User: My binder covers a patch of helices, strands and loops on a PadR family transcriptional regulator from Actinomycetes.

The target: MTTPTQAVLRVLLDGPEREHYGLELGTQAGLPSGTLYPILARLEQAGWVESRWEDPETHVHEGRPRRRYYRITPDGAEQSRAAIARAQRRRPVPGRLLRPGPVTGGGS

The starting design, a 70-residue minibinder: SSEKEEIAAHIEDMIEELERYYRYDRRANRRIERIKRVLARVKRSGSDDFSEVFDLLQAFEEEMERLRRQ

Structure prediction before any mutation:
């Protein structure tokens, strides 16, 4: 998983039930549109992201073109969390990180 | 269809919405036509790099928003 793709997924995961306008996603992920939209297309192809056009009447009242909105799917959220966790494990993680501490020691 | 064809179709949907919205704005339409020519060039090539097309779309939206604010 590339760093730009991870940035996009982190933004989507922060609000998984929210729909995101593409320019807002790019700003939040720190990516130009030329990088952002191919990532969204690949994620949509994989079924991790879905998109829709906003209702026609909404944009008329706001005086702008219709926007396309993106949202992470339930499968995408699950897969993204796993992929991000896997990327973090590639950095050397001391065995102590896996220690169930007092917090998980509600059972220890 | 291939990933290239799907991305191109997505861009075409975005462009169609802009053409519909700006149908009476000659300056906007000239810029949209330029973006369409760049898209056509990428579609004809062996490249699937649509970065320039997306950057042009963003620049267009930013400029139209700037004009609306003044």
């Amino acid at each position: 998983m590339t760093t730009p793709t991870q940035a996009v997924l982190r933004v989507l995961l922060d609000g998984p039930e929210r729909e995101h306008y593409g320019l807002e996603l790019g700003t939040q992920a720190g990516l130009p549109s030329g990088t952002l939209y191919p990532i969204l297309a690949r994620l949509e192809q994989a079924g991790w992201v879905e998109s829709r056009w906003e209702d026609p009447e909404t944009h008329v009242h706001e005086g702008r073109p219709r926007r396309r909105y993106y949202r992470i799917t339930p499968d995408g959220a699950e897969q993204s969390r796993a992929a991000i966790a896997r990327a973090q494990r590639r950095r050397p993680v001391p065995g102590r990180l896996l220690r169930p501490g007092p917090v998980t020691g509600g059972g220890s | 269809s291939s990933e290239k064809e799907e991305i191109a179709a997505h861009i075409e949907d975005m462009i169609e919405e802009l053409e519909r919205y700006y149908r009476y704005d000659r300056r906007a339409n000239r810029r949209i036509e330029r973006i369409k020519r760049v898209l056509a060039r990428v579609k004809r090539s062996g490249s699937d790099d649509f970065s320039e097309v997306f950057d042009l779309l963003q620049a267009f939206e930013e400029e139209m928003e700037r004009l609306r604010r003044q």

How does it sit on that surface?

Reply: Binder helix 1 runs from the target's helix around A41 to its loop around P65, while helix 3 lies by the target's L23 and S33. Every structure and outcome here is a computed prediction, with no binding measured.

User: In the first trial, what do E3D and E17L do to affinity?

Reply: They sharply reduce predicted affinity. Binder E3 originally rests against target R42 and Q45, while E17 meets target W53 and R66, hydrogen bonding to the latter's backbone. Aspartate shortens one side chain and leucine strips the other's polar tip, but the variant cannot be placed reliably, so the cause is uncertain.

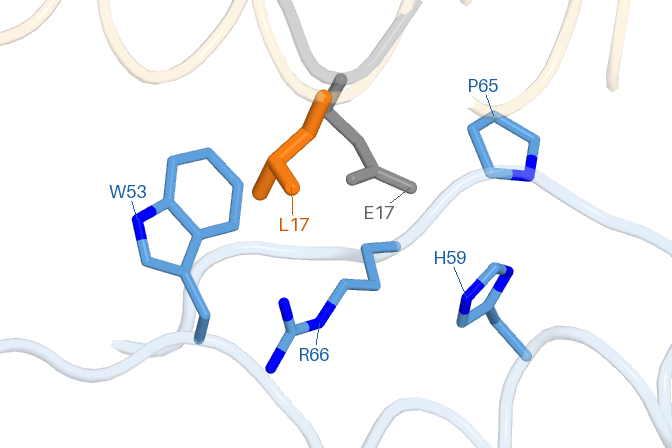
E17L near target W53 and R66, with the old side chain gray, the new one orange and target residues blue. The close-ups each come from a single predicted structure, whose polar contacts are dashed; the text counts only contacts that most of the models share.

User: Is E17D with E61N harmful or helpful?

Reply: Harmful, the model suggests. Binder E61, on helix 3, starts out touching target L23 and hydrogen bonding to the target's Y21. Both replacements are shorter and may fall short of their partners, though no dependable pose confirms this.

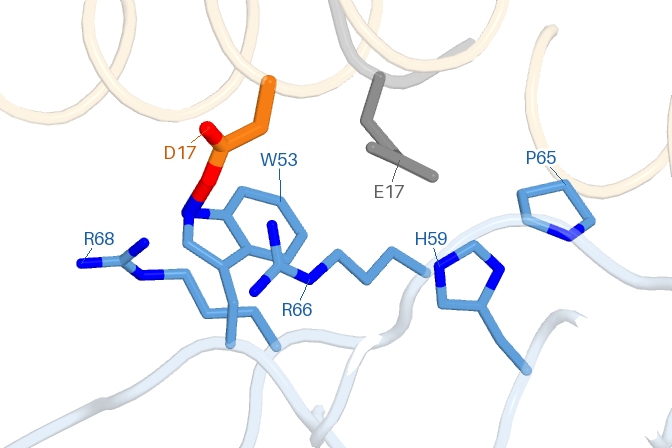
E17D near target W53, R66 and R68.

User: Do E17K and E61R strengthen or weaken the complex?

Reply: They greatly weaken the predicted complex, leaving its geometry uncertain. Both reverse a charge, and lysine could repel target R66. Binder position 17 may need glutamate's reach and charge together, but none of these trials changes it alone.

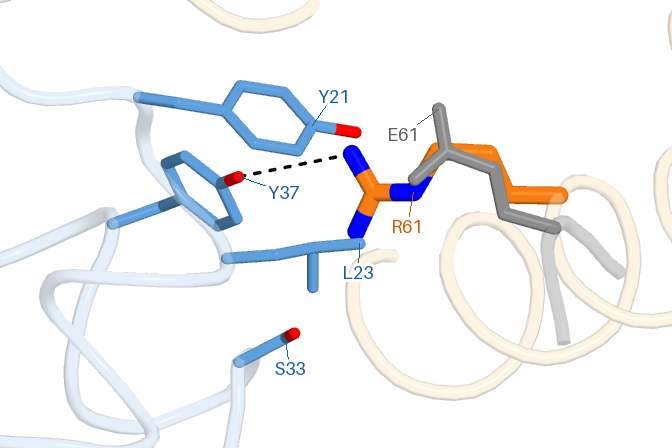
E61R near target Y21, L23 and S33.

User: Say what D55N does to the interaction.

Reply: Nothing notable; the modelled interaction holds. On binder helix 3, asparagine keeps aspartate's hydrogen bond to the backbone of target G34, so the charge seems dispensable. Binder E17 trades its backbone bond to target R66 for a salt bridge. The start remains the best design so far.

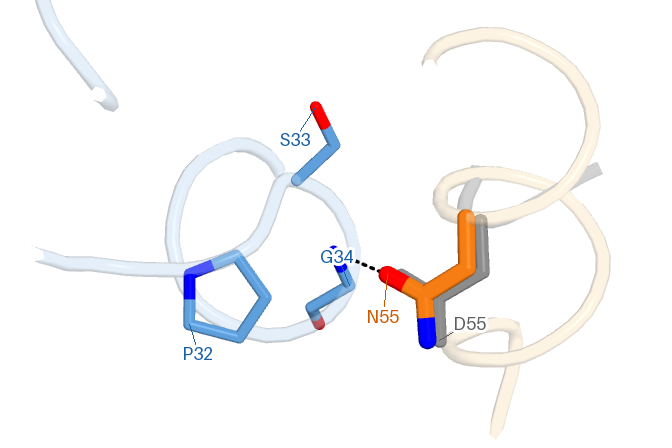
D55N beside target S33 and G34.

User: Would ordering E3R with Q58W give me a better binder?

Reply: No, a worse one is predicted. Binder Q58 lies against target L23 and S33, hydrogen bonding to the serine's side chain and backbone. Tryptophan may be too bulky there, and arginine at binder position 3 could repel target R42. Without a trustworthy pose, both remain guesses.

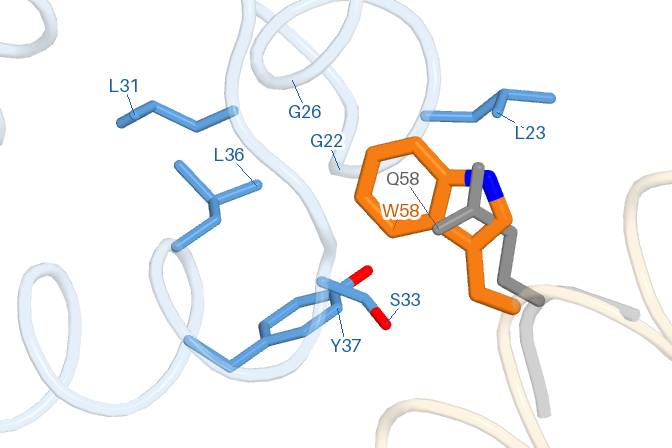
Q58W among target L23, S33 and Y37.

User: How would you characterise the impact of R68W on the bound state?

Reply: The modelled bound state is destabilised. Binder R68, near the end of helix 3, only grazes target G63 and R64, and tryptophan yields no clear placement. Such slight contacts don't explain the loss.

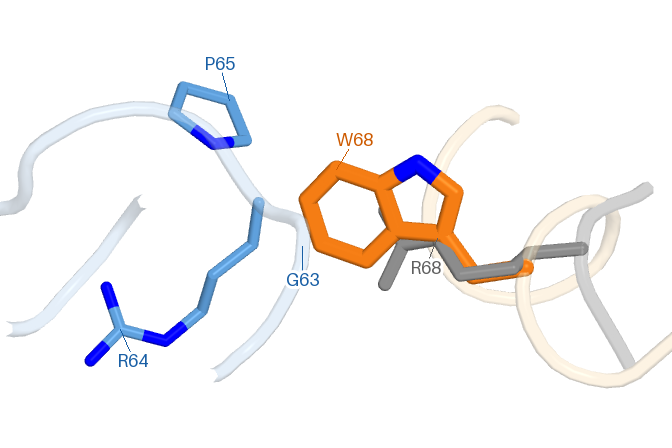
R68W near target G63, R64 and P65.

User: What does E3Q do to affinity?

Reply: It leaves predicted affinity about the same. Glutamine still lies against target R42, though it loses Q45. Binder position 3 apparently manages without its charge, but the mutation is not kept.

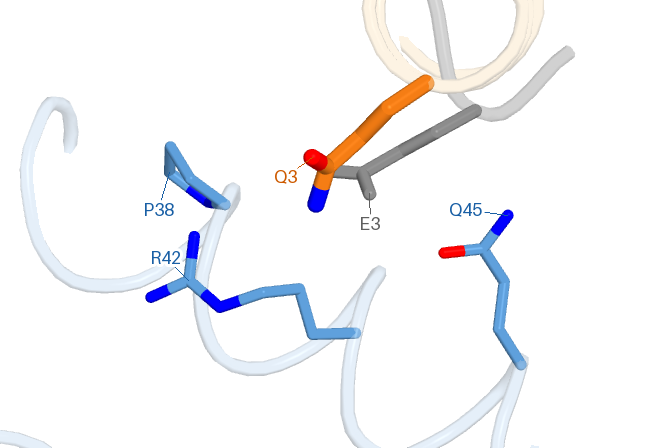
E3Q beside target R42 and Q45.

User: Is H10Q with D13R harmful or helpful?

Reply: Harmful, by prediction. On helix 1, binder H10 nestles against target R68 and Y70, hydrogen bonding to the tyrosine, while D13 brushes target W53. Losing the ring or adding positive charge near that arginine could hurt, but the new pose is unresolved.

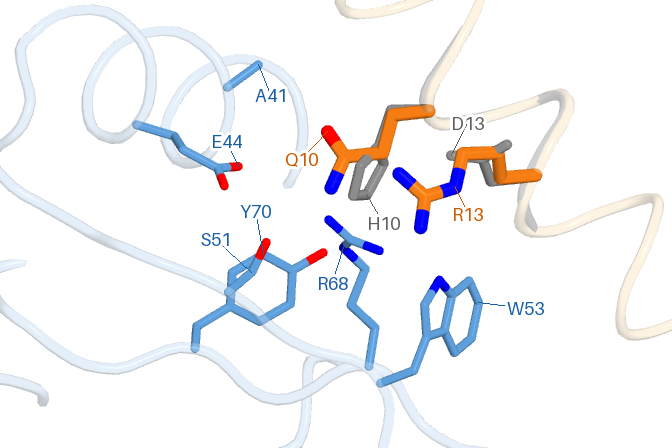
H10Q and D13R laid onto the earlier design's pose, near target W53, R68 and Y70.

User: Do H10Q and Y21D strengthen or weaken the complex?

Reply: They weaken the modelled complex severely, with no reliable pose. The binder's Y21 originally lies against target H59, R64 and P65 and hydrogen bonds to the backbone of G63 and R64. Aspartate offers far less surface, which may explain why this pairing fares worse than H10Q with D13R.

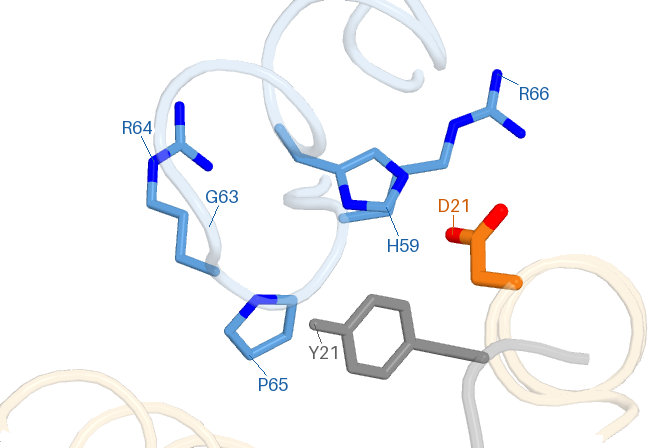
Y21D near target H59, R64 and P65.

User: Say what I7V and F54Y do to the interaction.

Reply: Little; the predicted interaction holds. The smaller valine on binder helix 1 almost loses target A41, while tyrosine on helix 3 keeps phenylalanine's contacts with target S33, Y37 and P38. The added hydroxyl seems tolerated, but neither mutation is retained.

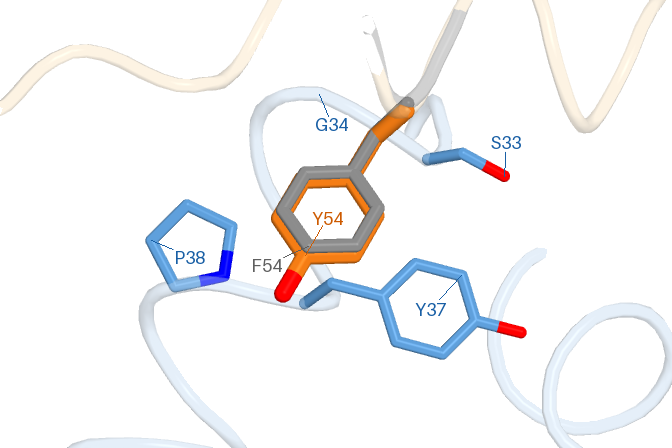
F54Y against target S33, Y37 and P38.

User: Would ordering L18I give me a better binder?

Reply: No, an equivalent one is expected. Isoleucine, branched nearer the backbone, only skims target P65, which leucine rests against. Binder E61 gains a salt bridge to target R67, while E17 loses its backbone bond to target R66, so the shifts may cancel. The start still leads.

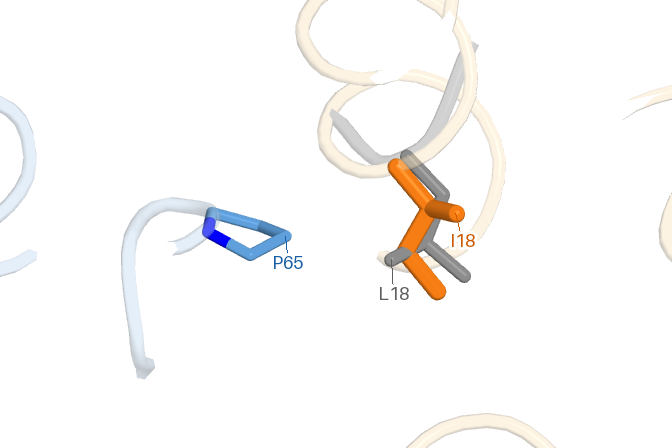
L18I beside target P65.

User: How would you characterise the impact of E6L and Y21W on the bound state?

Reply: The predicted bound state is greatly stabilised. On binder helix 1, leucine gives up glutamate's hydrogen bond to target Q45 but lies against both Q45 and A41. Tryptophan loses tyrosine's backbone hydrogen bonds, yet spreads over target H59, V60, G63, R64 and P65. Binder M14 also reaches target Y37.

Broader nonpolar contact probably outweighs the lost bonds, though neither mutation can take sole credit. Both carry forward in the best design so far.

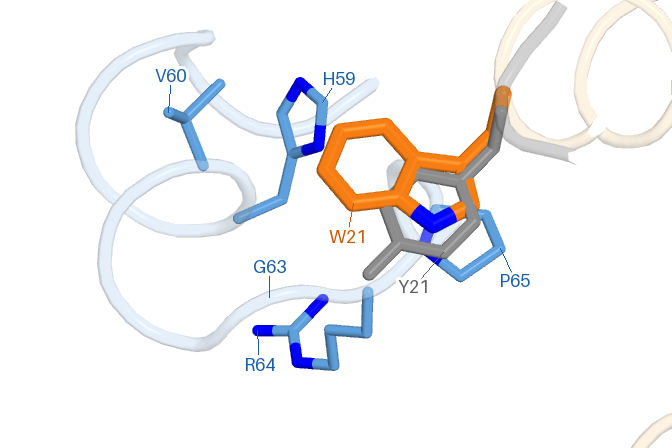
Y21W against target H59, V60, G63, R64 and P65.

User: What does adding I7L do to affinity?

Reply: It raises predicted affinity substantially. In the best design so far, binder I7 touches just target P38, whereas leucine spans Y37, P38 and A41. Binder H10 also gains target Y37, although D13 loses a salt bridge to target R68. The two side chains are the same size, so leucine's more distant branch probably fits this nonpolar patch better. I7L joins E6L and Y21W as the basis for comparison.

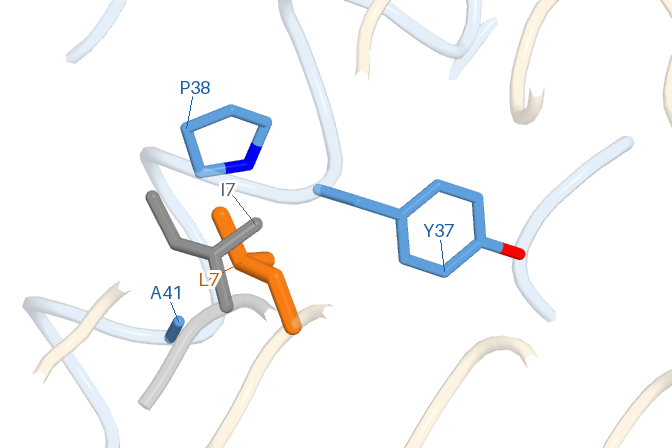
I7L against target Y37, P38 and A41.

User: Is L6K harmful or helpful?

Reply: Harmful, according to the prediction. Lysine replaces leucine's packing against target Q45 with a hydrogen bond, and neighbouring binder L7 loses target Y37 and P38. The bond apparently cannot make up for that lost packing.

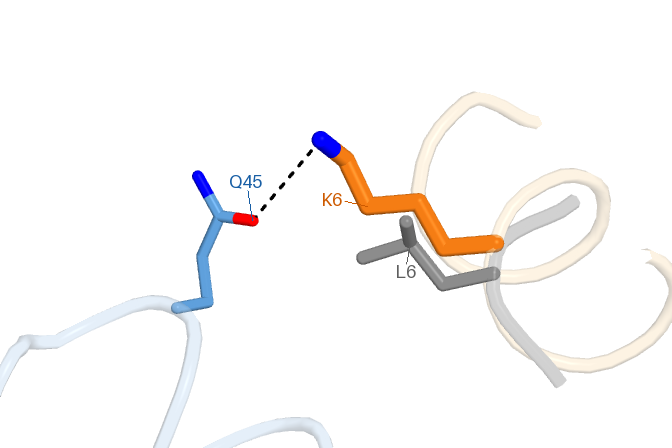
L6K beside target Q45.

User: Does Q58E strengthen or weaken the complex?

Reply: It weakens the predicted complex. Glutamate keeps glutamine's contacts with target L23 and S33, hydrogen bonds included, so local contacts don't explain it. Partly burying a charge may be costly, and binder L7 again loses target Y37.

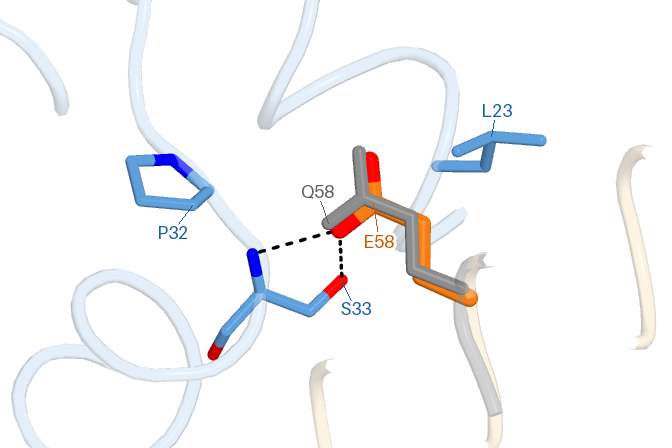
Q58E beside target L23 and S33.

User: Say what Q58P and E65M do to the interaction.

Reply: They loosen the modelled interaction drastically. Proline still touches target S33 but forfeits L23 and the hydrogen bonds, and may distort binder helix 3. Further along, methionine loses glutamate's faint contact with target R67. Binder L7 and H10 both leave target Y37. Proline is the likelier cause, though it is not tried alone.

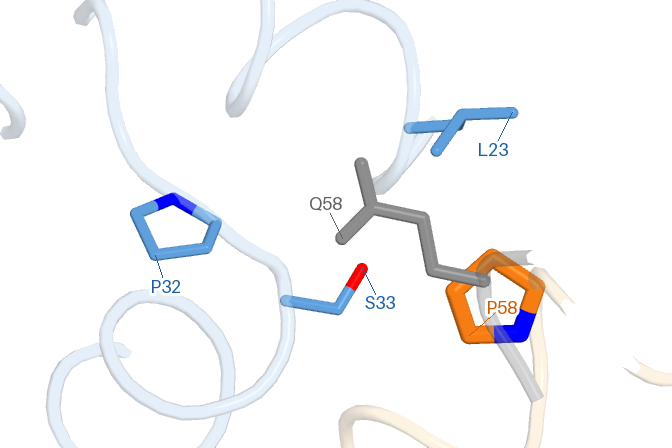
Q58P near target L23 and S33.

User: Would ordering E62K give me a better binder?

Reply: No, the prediction is an equivalent binder. At this helix 3 position, lysine touches target L23 as glutamate does, presumably through its carbon chain. Binder Q58 loses its bond to the side chain of target S33 at no evident cost. The mutation is not kept.

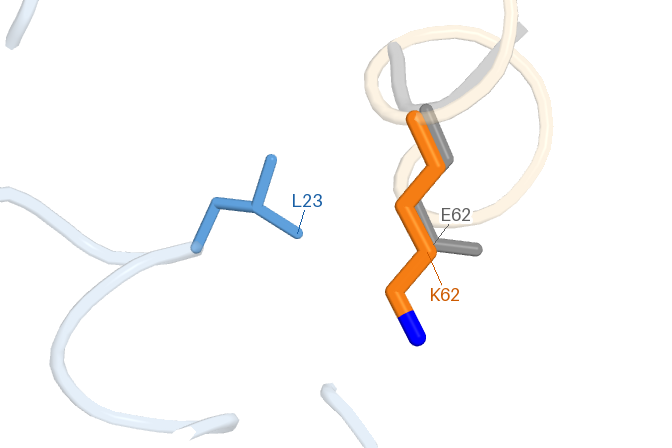
E62K beside target L23.

User: How would you characterise the impact of L6K with E62K on the bound state?

Reply: The computed bound state is destabilised. Binder K62 keeps target L23, but K6 scarcely reaches target Q45 and L7 loses target Y37. Given how each mutation fares alone, L6K is probably responsible.

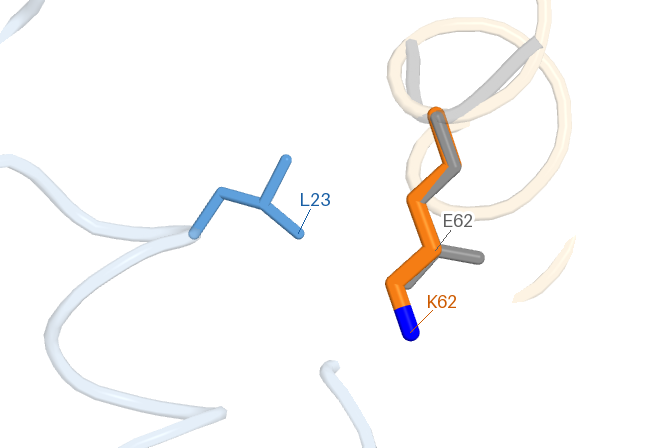
E62K beside target L23 in the double variant.

User: Which design comes out best overall?

Reply: The one with E6L, I7L and Y21W, predicted to bind far better than the start, with a confidently modelled interface.

Its sequence: SSEKELLAAHIEDMIEELERWYRYDRRANRRIERIKRVLARVKRSGSDDFSEVFDLLQAFEEEMERLRRQ

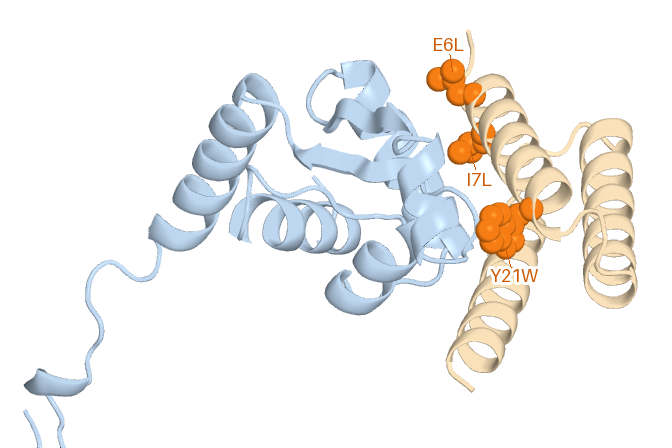
The whole final complex, target pale blue and binder pale orange, with side chains that differ from the start as orange spheres.

User: So what does this target want from a binder?

Reply: The predictions favor nonpolar packing at two places along helix 1. Binder L7 covers target Y37, P38 and A41, with L6 alongside at Q45, and binder H10, M14 and F54 also meet target Y37. Every setback after I7L loses the contact between L7 and that tyrosine. Further along, a large aromatic, binder W21, covers the target from H59 to P65.

They also favor keeping the binder's neutral, hydrogen-bonding Q58 by target S33. Binder H10 by target Y70 and E17 by target W53 and R66 look worth preserving, though that evidence comes only from paired mutations. Binder positions 3, 18, 54, 55 and 62 tolerate some substitution.

They disfavor lysine at binder position 6, glutamate at 58 and tryptophan at 68, and less certainly aspartate at 21 and proline or tryptophan at 58.